# Fitting a minibinder to a mixed surface on adenosylcobinamide kinase

This site asks a binder to cover exposed aromatic rings while accommodating the charged and polar groups around them. Burying a ring is generally favorable, but taking water away from a carboxylate or backbone amide has a cost. The target is adenosylcobinamide kinase from Desulfovibrionaceae, and the binder is an 82-residue minibinder. All structures and outcomes here are computed, with nothing measured experimentally.

Target sequence: MIALILGGEKSGKSDFALEYLLAAPEPRLFVATGKALDPAFRAQIQRHRQERPTDIPVAEAGADLASVLSAAKGRYACVLVDALDFWLFACRQSPDPDGHVRALLACLDSWGESDIFLVSAEIGLGPIAATSETRAFVRALGELNRAVAKRADKAWLVAAGLPLQLK

Starting binder: GPVTIELIIRIDGETQTVRIVLDEEYEVKIVVIRLAGVTVRIAVSRKMLFLLVRGQFFIVKVRKRNTEPLDGDDSVTIIKHN

Modelled complex:
Amino acid sequence: MIALILGGEKSGKSDFALEYLLAAPEPRLFVATGKALDPAFRAQIQRHRQERPTDIPVAEAGADLASVLSAAKGRYACVLVDALDFWLFACRQSPDPDGHVRALLACLDSWGESDIFLVSAEIGLGPIAATSETRAFVRALGELNRAVAKRADKAWLVAAGLPLQLK
Amino acid sequence: GPVTIELIIRIDGETQTVRIVLDEEYEVKIVVIRLAGVTVRIAVSRKMLFLLVRGQFFIVKVRKRNTEPLDGDDSVTIIKHN
């Protein structure tokens, strides 16, 4: 089962996705996109481990997310990816961003019976972006979210900590 | 060679300087700060800066020196050191 979880900043989307991962049967995997290099994020991971004494392994992924997920395929009952927006920025700094996106989508097309939850930013309700670079990124993220949503069995919008199921 | 990206971030009249060292082409580093009670999420490469501030995305080019407006009187100044 593939689920997409959308929300704005501080919406509670990551907490909502994490609740599903915690409720899933073992083995479980958390995939952090680009966050492992951030000392504040490492401190947040340590606090989460203290709040819930669990042996959920954490894998780090850059632009190579599809390779990480392909290696995890069939090995875990549930995988959580957090988040696609930072991943997309990393892809767009690489030589072949469209290739990385195609590889992710192909990986989802062949995902199989285990669960995967993908967290991404909802951007449709924000103000108009000021720069052409921002407008291009927002468009690309919207296209990515749409492509993932098309492949998802379930999709959620989280606002003010409250999940709304979209499909 | 390594590049230092200096960011001078102004939010609600408060200013913070962030220095990020990048070693290789296509390396992206992520930093999160709190400034004036606002969470500022930062990803930066040698060429591009990504900021997420109050639910808004800001994508700007990294040049030798440039200043970009954010929202209201908020801004980011980018200084690339060789």

Each round edits the running best, initially the starting binder, and is compared with it.

## Round 1: Phe58Asn

Phe58Asn is predicted to destabilize the complex severely and is dropped. Binder Phe58, on strand 6, only grazes target Thr134, and the variant cannot be placed reliably. So light a contact does not explain the loss, though asparagine's low strand propensity may contribute.

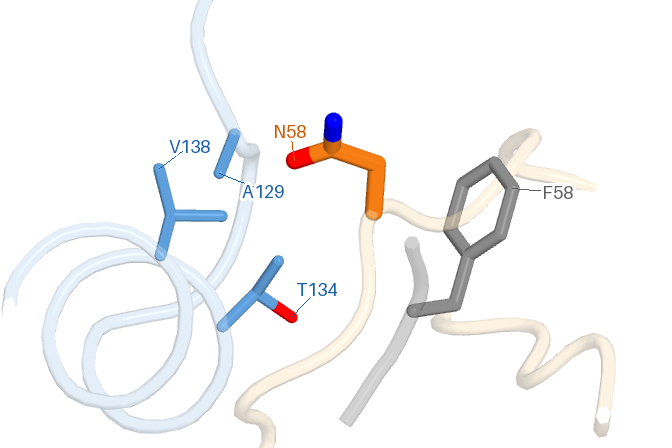
Phe58Asn overlaid on the earlier pose, with the old side chain gray, the new one orange, and target Ala129, Thr134 and Val138 blue. In every panel, a dashed line is a polar contact in that particular model; the text counts only contacts that most of the models share.

## Round 2: Leu49Phe and Phe57Lys

Leu49Phe with Phe57Lys gives a much poorer predicted binder, so neither is kept. Binder Leu49, on strand 5, brushes target Phe89, while Phe57, on strand 6, nestles against target Ala121, Ile123 and Leu141. No dependable pose emerges for the variant. Burying lysine among those nonpolar residues is plausibly costly, but the two effects cannot be separated.

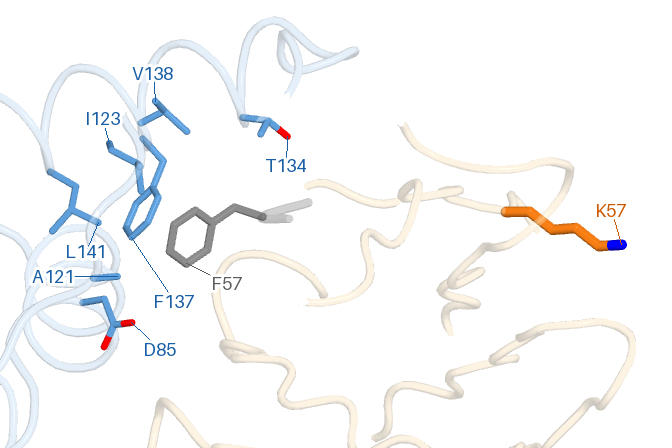
Phe57Lys overlaid on the earlier pose, near target Asp85, Ala121, Ile123 and Leu141.

## Round 3: Met48Leu

With Met48Leu, the modelled interaction gets far weaker, and methionine stays. From strand 5, it lies against target Phe89, Gln93 and Glu133, whereas the leucine variant's placement is uncertain. Both side chains are hydrophobic, so methionine's reach and unbranched shape probably matter.

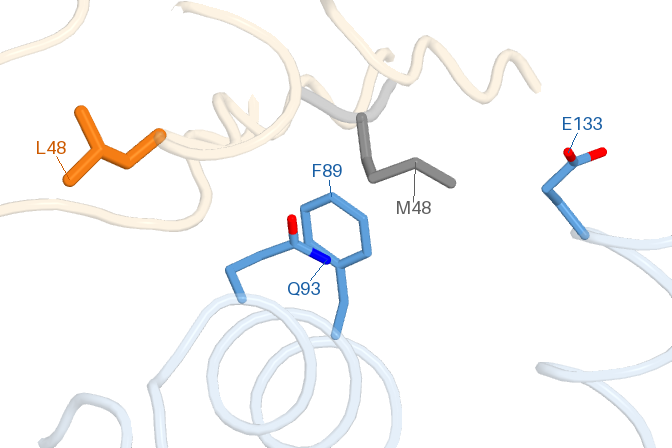
Met48Leu overlaid on the earlier pose, beside target Phe89, Gln93 and Glu133.

## Round 4: Ile30Thr

Ile30Thr is predicted to stabilize the complex and joins the running best. On strand 3, isoleucine touches target Gly34 and Phe86. Threonine keeps the Phe86 contact and hydrogen-bonds to the backbone of target Ala36, while binder Phe57 gains contact with target Asp85. A small hydroxyl-bearing residue seems suited to this boundary between ring and loop backbone.

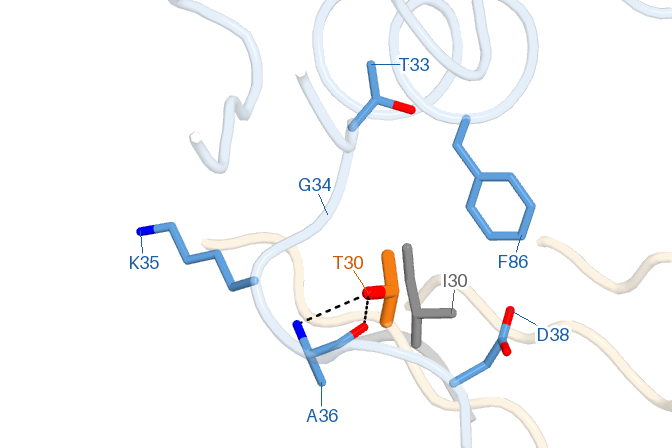
Ile30Thr beside target Gly34, Ala36 and Phe86.

## Round 5: Thr30Leu

The Thr30Leu variant is expected to be a weaker binder, so threonine remains. Leucine still meets target Phe86 but loses the bond to Ala36. Binder Ile59 gains a backbone hydrogen bond to target Thr131, but binder Val32, Arg41 and Phe57 lose contacts with target Pro39, Asp38 and Asp85, respectively. Both leucine and isoleucine trail threonine, suggesting a preference for smaller size or polarity.

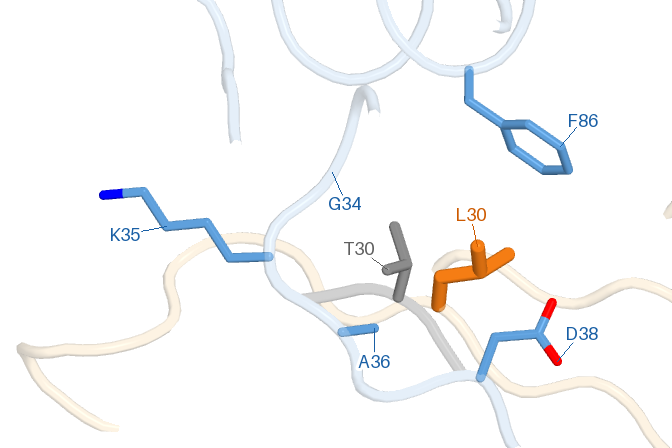
Thr30Leu beside target Ala36, Asp38 and Phe86.

## Round 6: Phe57Tyr

Phe57Tyr makes the modelled interaction stronger and is carried forward. Phenylalanine contacts target Asp85, Ala121, Ile123 and Leu141. Tyrosine rests against target Asp85, Phe137 and Leu141 and hydrogen-bonds to Asp85. The likely benefit is a partner for the carboxylate without sacrificing the ring. The gain comes even though binder Thr30 loses its bond to target Ala36 and binder Val32 leaves target Pro39.

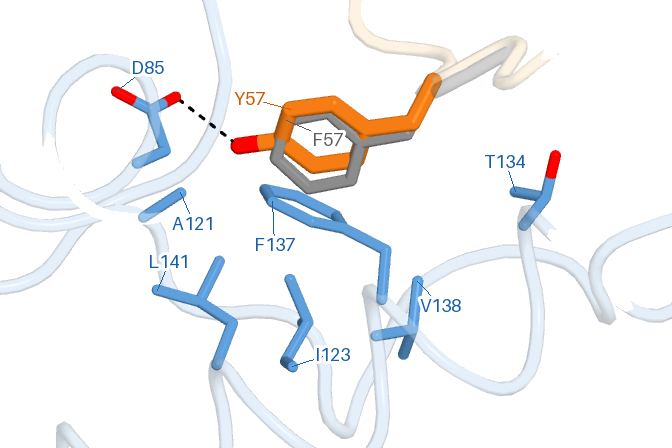
Phe57Tyr among target Asp85, Ile123, Phe137 and Leu141.

## Round 7: Tyr26Arg and Val44Ile

Together, Tyr26Arg and Val44Ile are predicted to be harmful, and both are set aside. The binder's loop tyrosine covers target Ser94 and Pro95, while arginine keeps Pro95 and hydrogen-bonds to the backbone of target Gln93. Position 44, on strand 4, skims target Phe89 either way. Binder Thr30 also gains a bond to the backbone of target Lys35, so added hydrogen bonds guarantee nothing. Neither edit can be blamed alone.

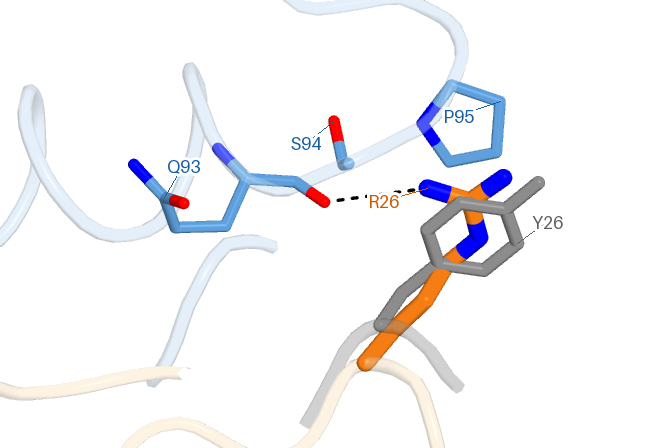
Tyr26Arg beside target Gln93, Ser94 and Pro95.

## Round 8: Lys29Phe

Lys29Phe yields a far poorer predicted binder and is discarded. This strand 3 lysine has no persistent target contact. Phenylalanine reaches target Lys35, but binder Val32 loses target Asp38. The ring may disturb how the strand meets that loop, although these contacts hardly explain so large a penalty.

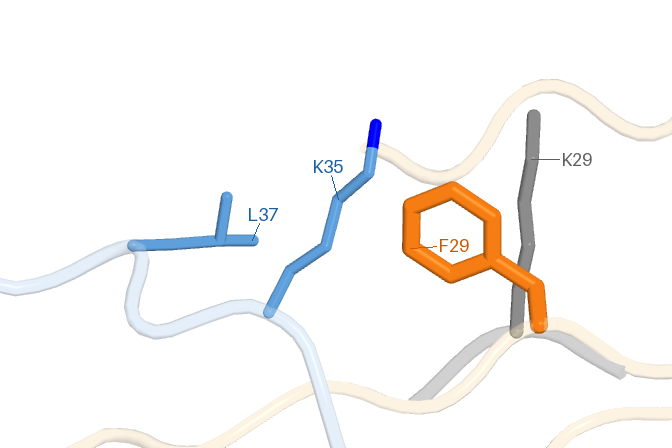
Lys29Phe near target Lys35 and Leu37.

## Round 9: Ile33Asn and Phe50Trp

Combining Ile33Asn with Phe50Trp is predicted to destabilize the complex greatly, leaving the running best unchanged. Binder Ile33, on strand 3, makes no lasting target contact, while Phe50, on strand 5, sits against target Phe86, Phe89 and Phe137. The variant has no trustworthy placement. Tryptophan could crowd that cluster, asparagine could weaken the sheet, or both.

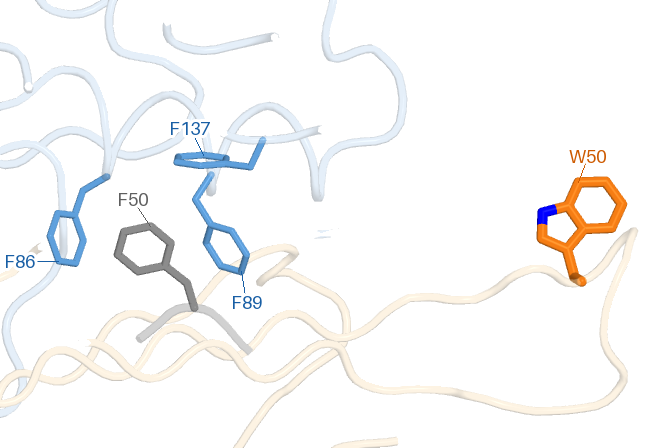
Phe50Trp overlaid on the earlier pose, against target Phe86, Phe89 and Phe137.

## Round 10: Val31Leu

Val31Leu is predicted to be harmless but offers no clear gain, so valine stays. Neither side chain steadily touches the target from this strand 3 position, which probably explains the tolerance for a conservative swap.

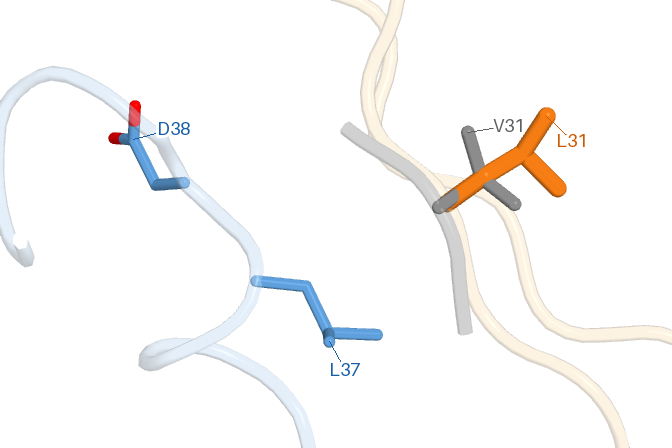
Val31Leu with target Leu37 and Asp38.

## Round 11: Phe50Glu

After Phe50Glu, the modelled interaction is much weaker, and the edit is rejected. The ring that meets target Phe86, Phe89 and Phe137 is gone, and no convincing pose remains. A carboxylate there would presumably shed water without finding a polar partner.

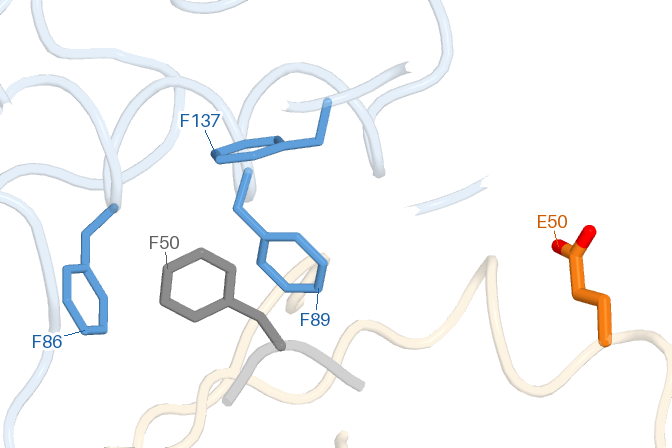
Phe50Glu overlaid on the earlier pose, facing target Phe86, Phe89 and Phe137.

## Round 12: Phe50Met and Val60Tyr

Phe50Met plus Val60Tyr produces a better predicted binder, and both enter the running best. Methionine retains the contacts with target Phe86, Phe89 and Phe137, so a ring is not required. On strand 6, tyrosine reaches target Thr131 where valine had no regular partner, while binder Lys61 stops packing against target Glu133. The benefit could come from methionine's flexibility, tyrosine's added surface, or both.

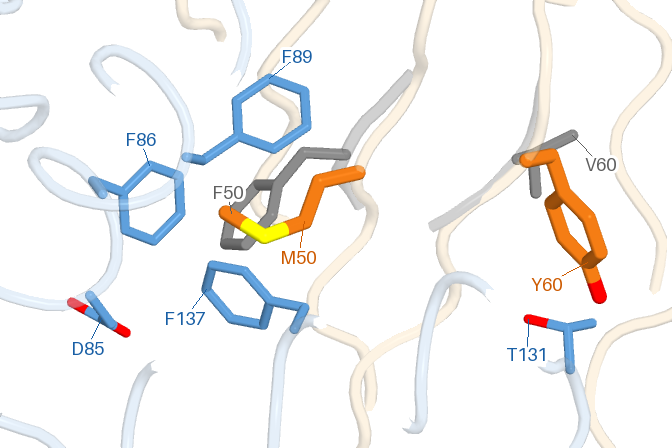
Phe50Met and Val60Tyr with target Phe86, Phe89, Thr131 and Phe137.

## Round 13: Leu49Glu

Leu49Glu is predicted to be very harmful and is not retained. Leucine only brushes target Phe89, and glutamate finds no stable contact. Yet the binder shifts, and its Arg41 loses salt bridges to target Glu9 and Asp38. A charge between Met48 and Met50 may unsettle the binder strand that presents them.

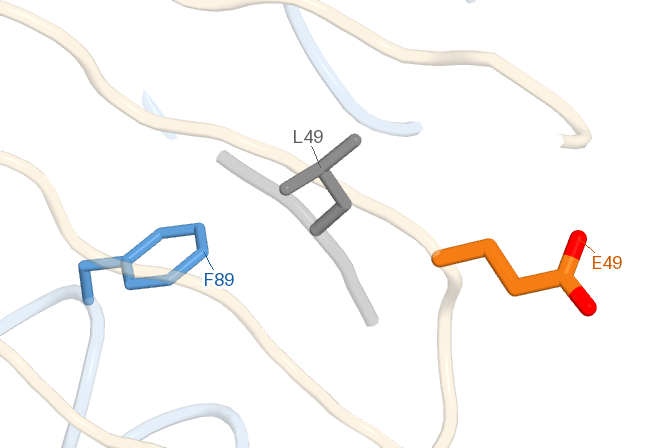
Leu49Glu near target Phe89.

## Round 14: Val32Asn

Val32Asn leaves predicted binding about the same and is not adopted. Both residues touch target Asp38 from strand 3, and asparagine adds a hydrogen bond to it. Meanwhile, binder Arg41 loses its salt bridges to target Glu9 and Asp38, so gain and loss may cancel.

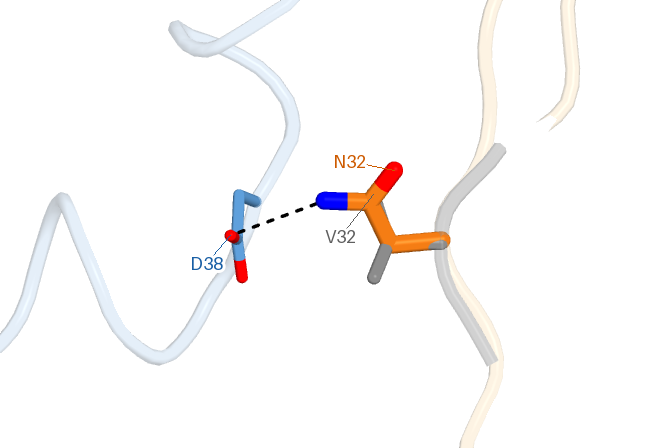
Val32Asn beside target Asp38.

## Round 15: Gly55His

With Gly55His, the design is expected to be a far weaker binder, so glycine stays. This loop residue makes only glancing contact with target Glu9, and the variant's position is unresolved. The loop may need glycine's backbone freedom or lack room for a side chain.

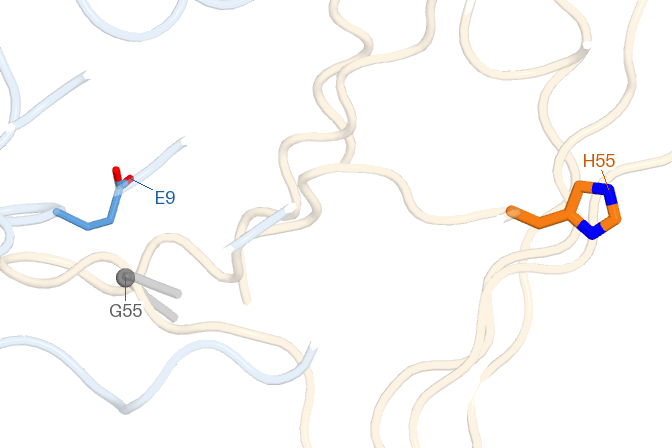
Gly55His overlaid on the earlier pose, near target Glu9.

## What this target wants

The best design overall comes from round 12 and carries Ile30Thr, Phe50Met, Phe57Tyr and Val60Tyr. It is a far better predicted binder than the start, with a confidently modelled interface.

Final binder: GPVTIELIIRIDGETQTVRIVLDEEYEVKTVVIRLAGVTVRIAVSRKMLMLLVRGQYFIYKVRKRNTEPLDGDDSVTIIKHN

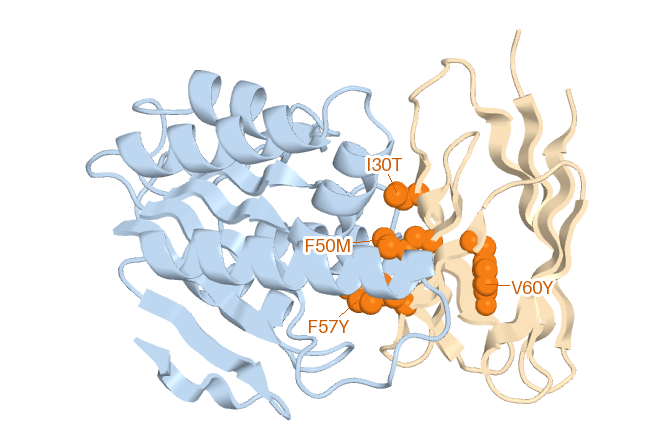
The final complex, with the target pale blue, the binder pale orange, and side chains that differ from the start as orange spheres.

The predictions favor a nonpolar center over target Phe86, Phe89 and Phe137, supplied by binder Val28, Ala43, Met48, Met50, Leu52 and Ile59. Position 48 prefers methionine to leucine, and position 50 accommodates methionine or phenylalanine.

Around that center, they favor well-placed polar groups: a small threonine at binder position 30, and a tyrosine at 57 that bonds to target Asp85. In the final model, binder Ser45 bonds to target Gln93, binder Arg41 pairs with target Glu9 and Asp38, and the backbone of binder Ile59 bonds to target Thr131 and Thr134. Binder Tyr26 and Tyr60 cover neighboring target loops.

The predictions argue against glutamate at binder positions 49 and 50, and against treating light contact as freedom to substitute. Binder Lys29, Leu49, Gly55 and Phe58 touch the target little or not at all, yet a sharp change in chemistry at each greatly weakens the modelled interaction.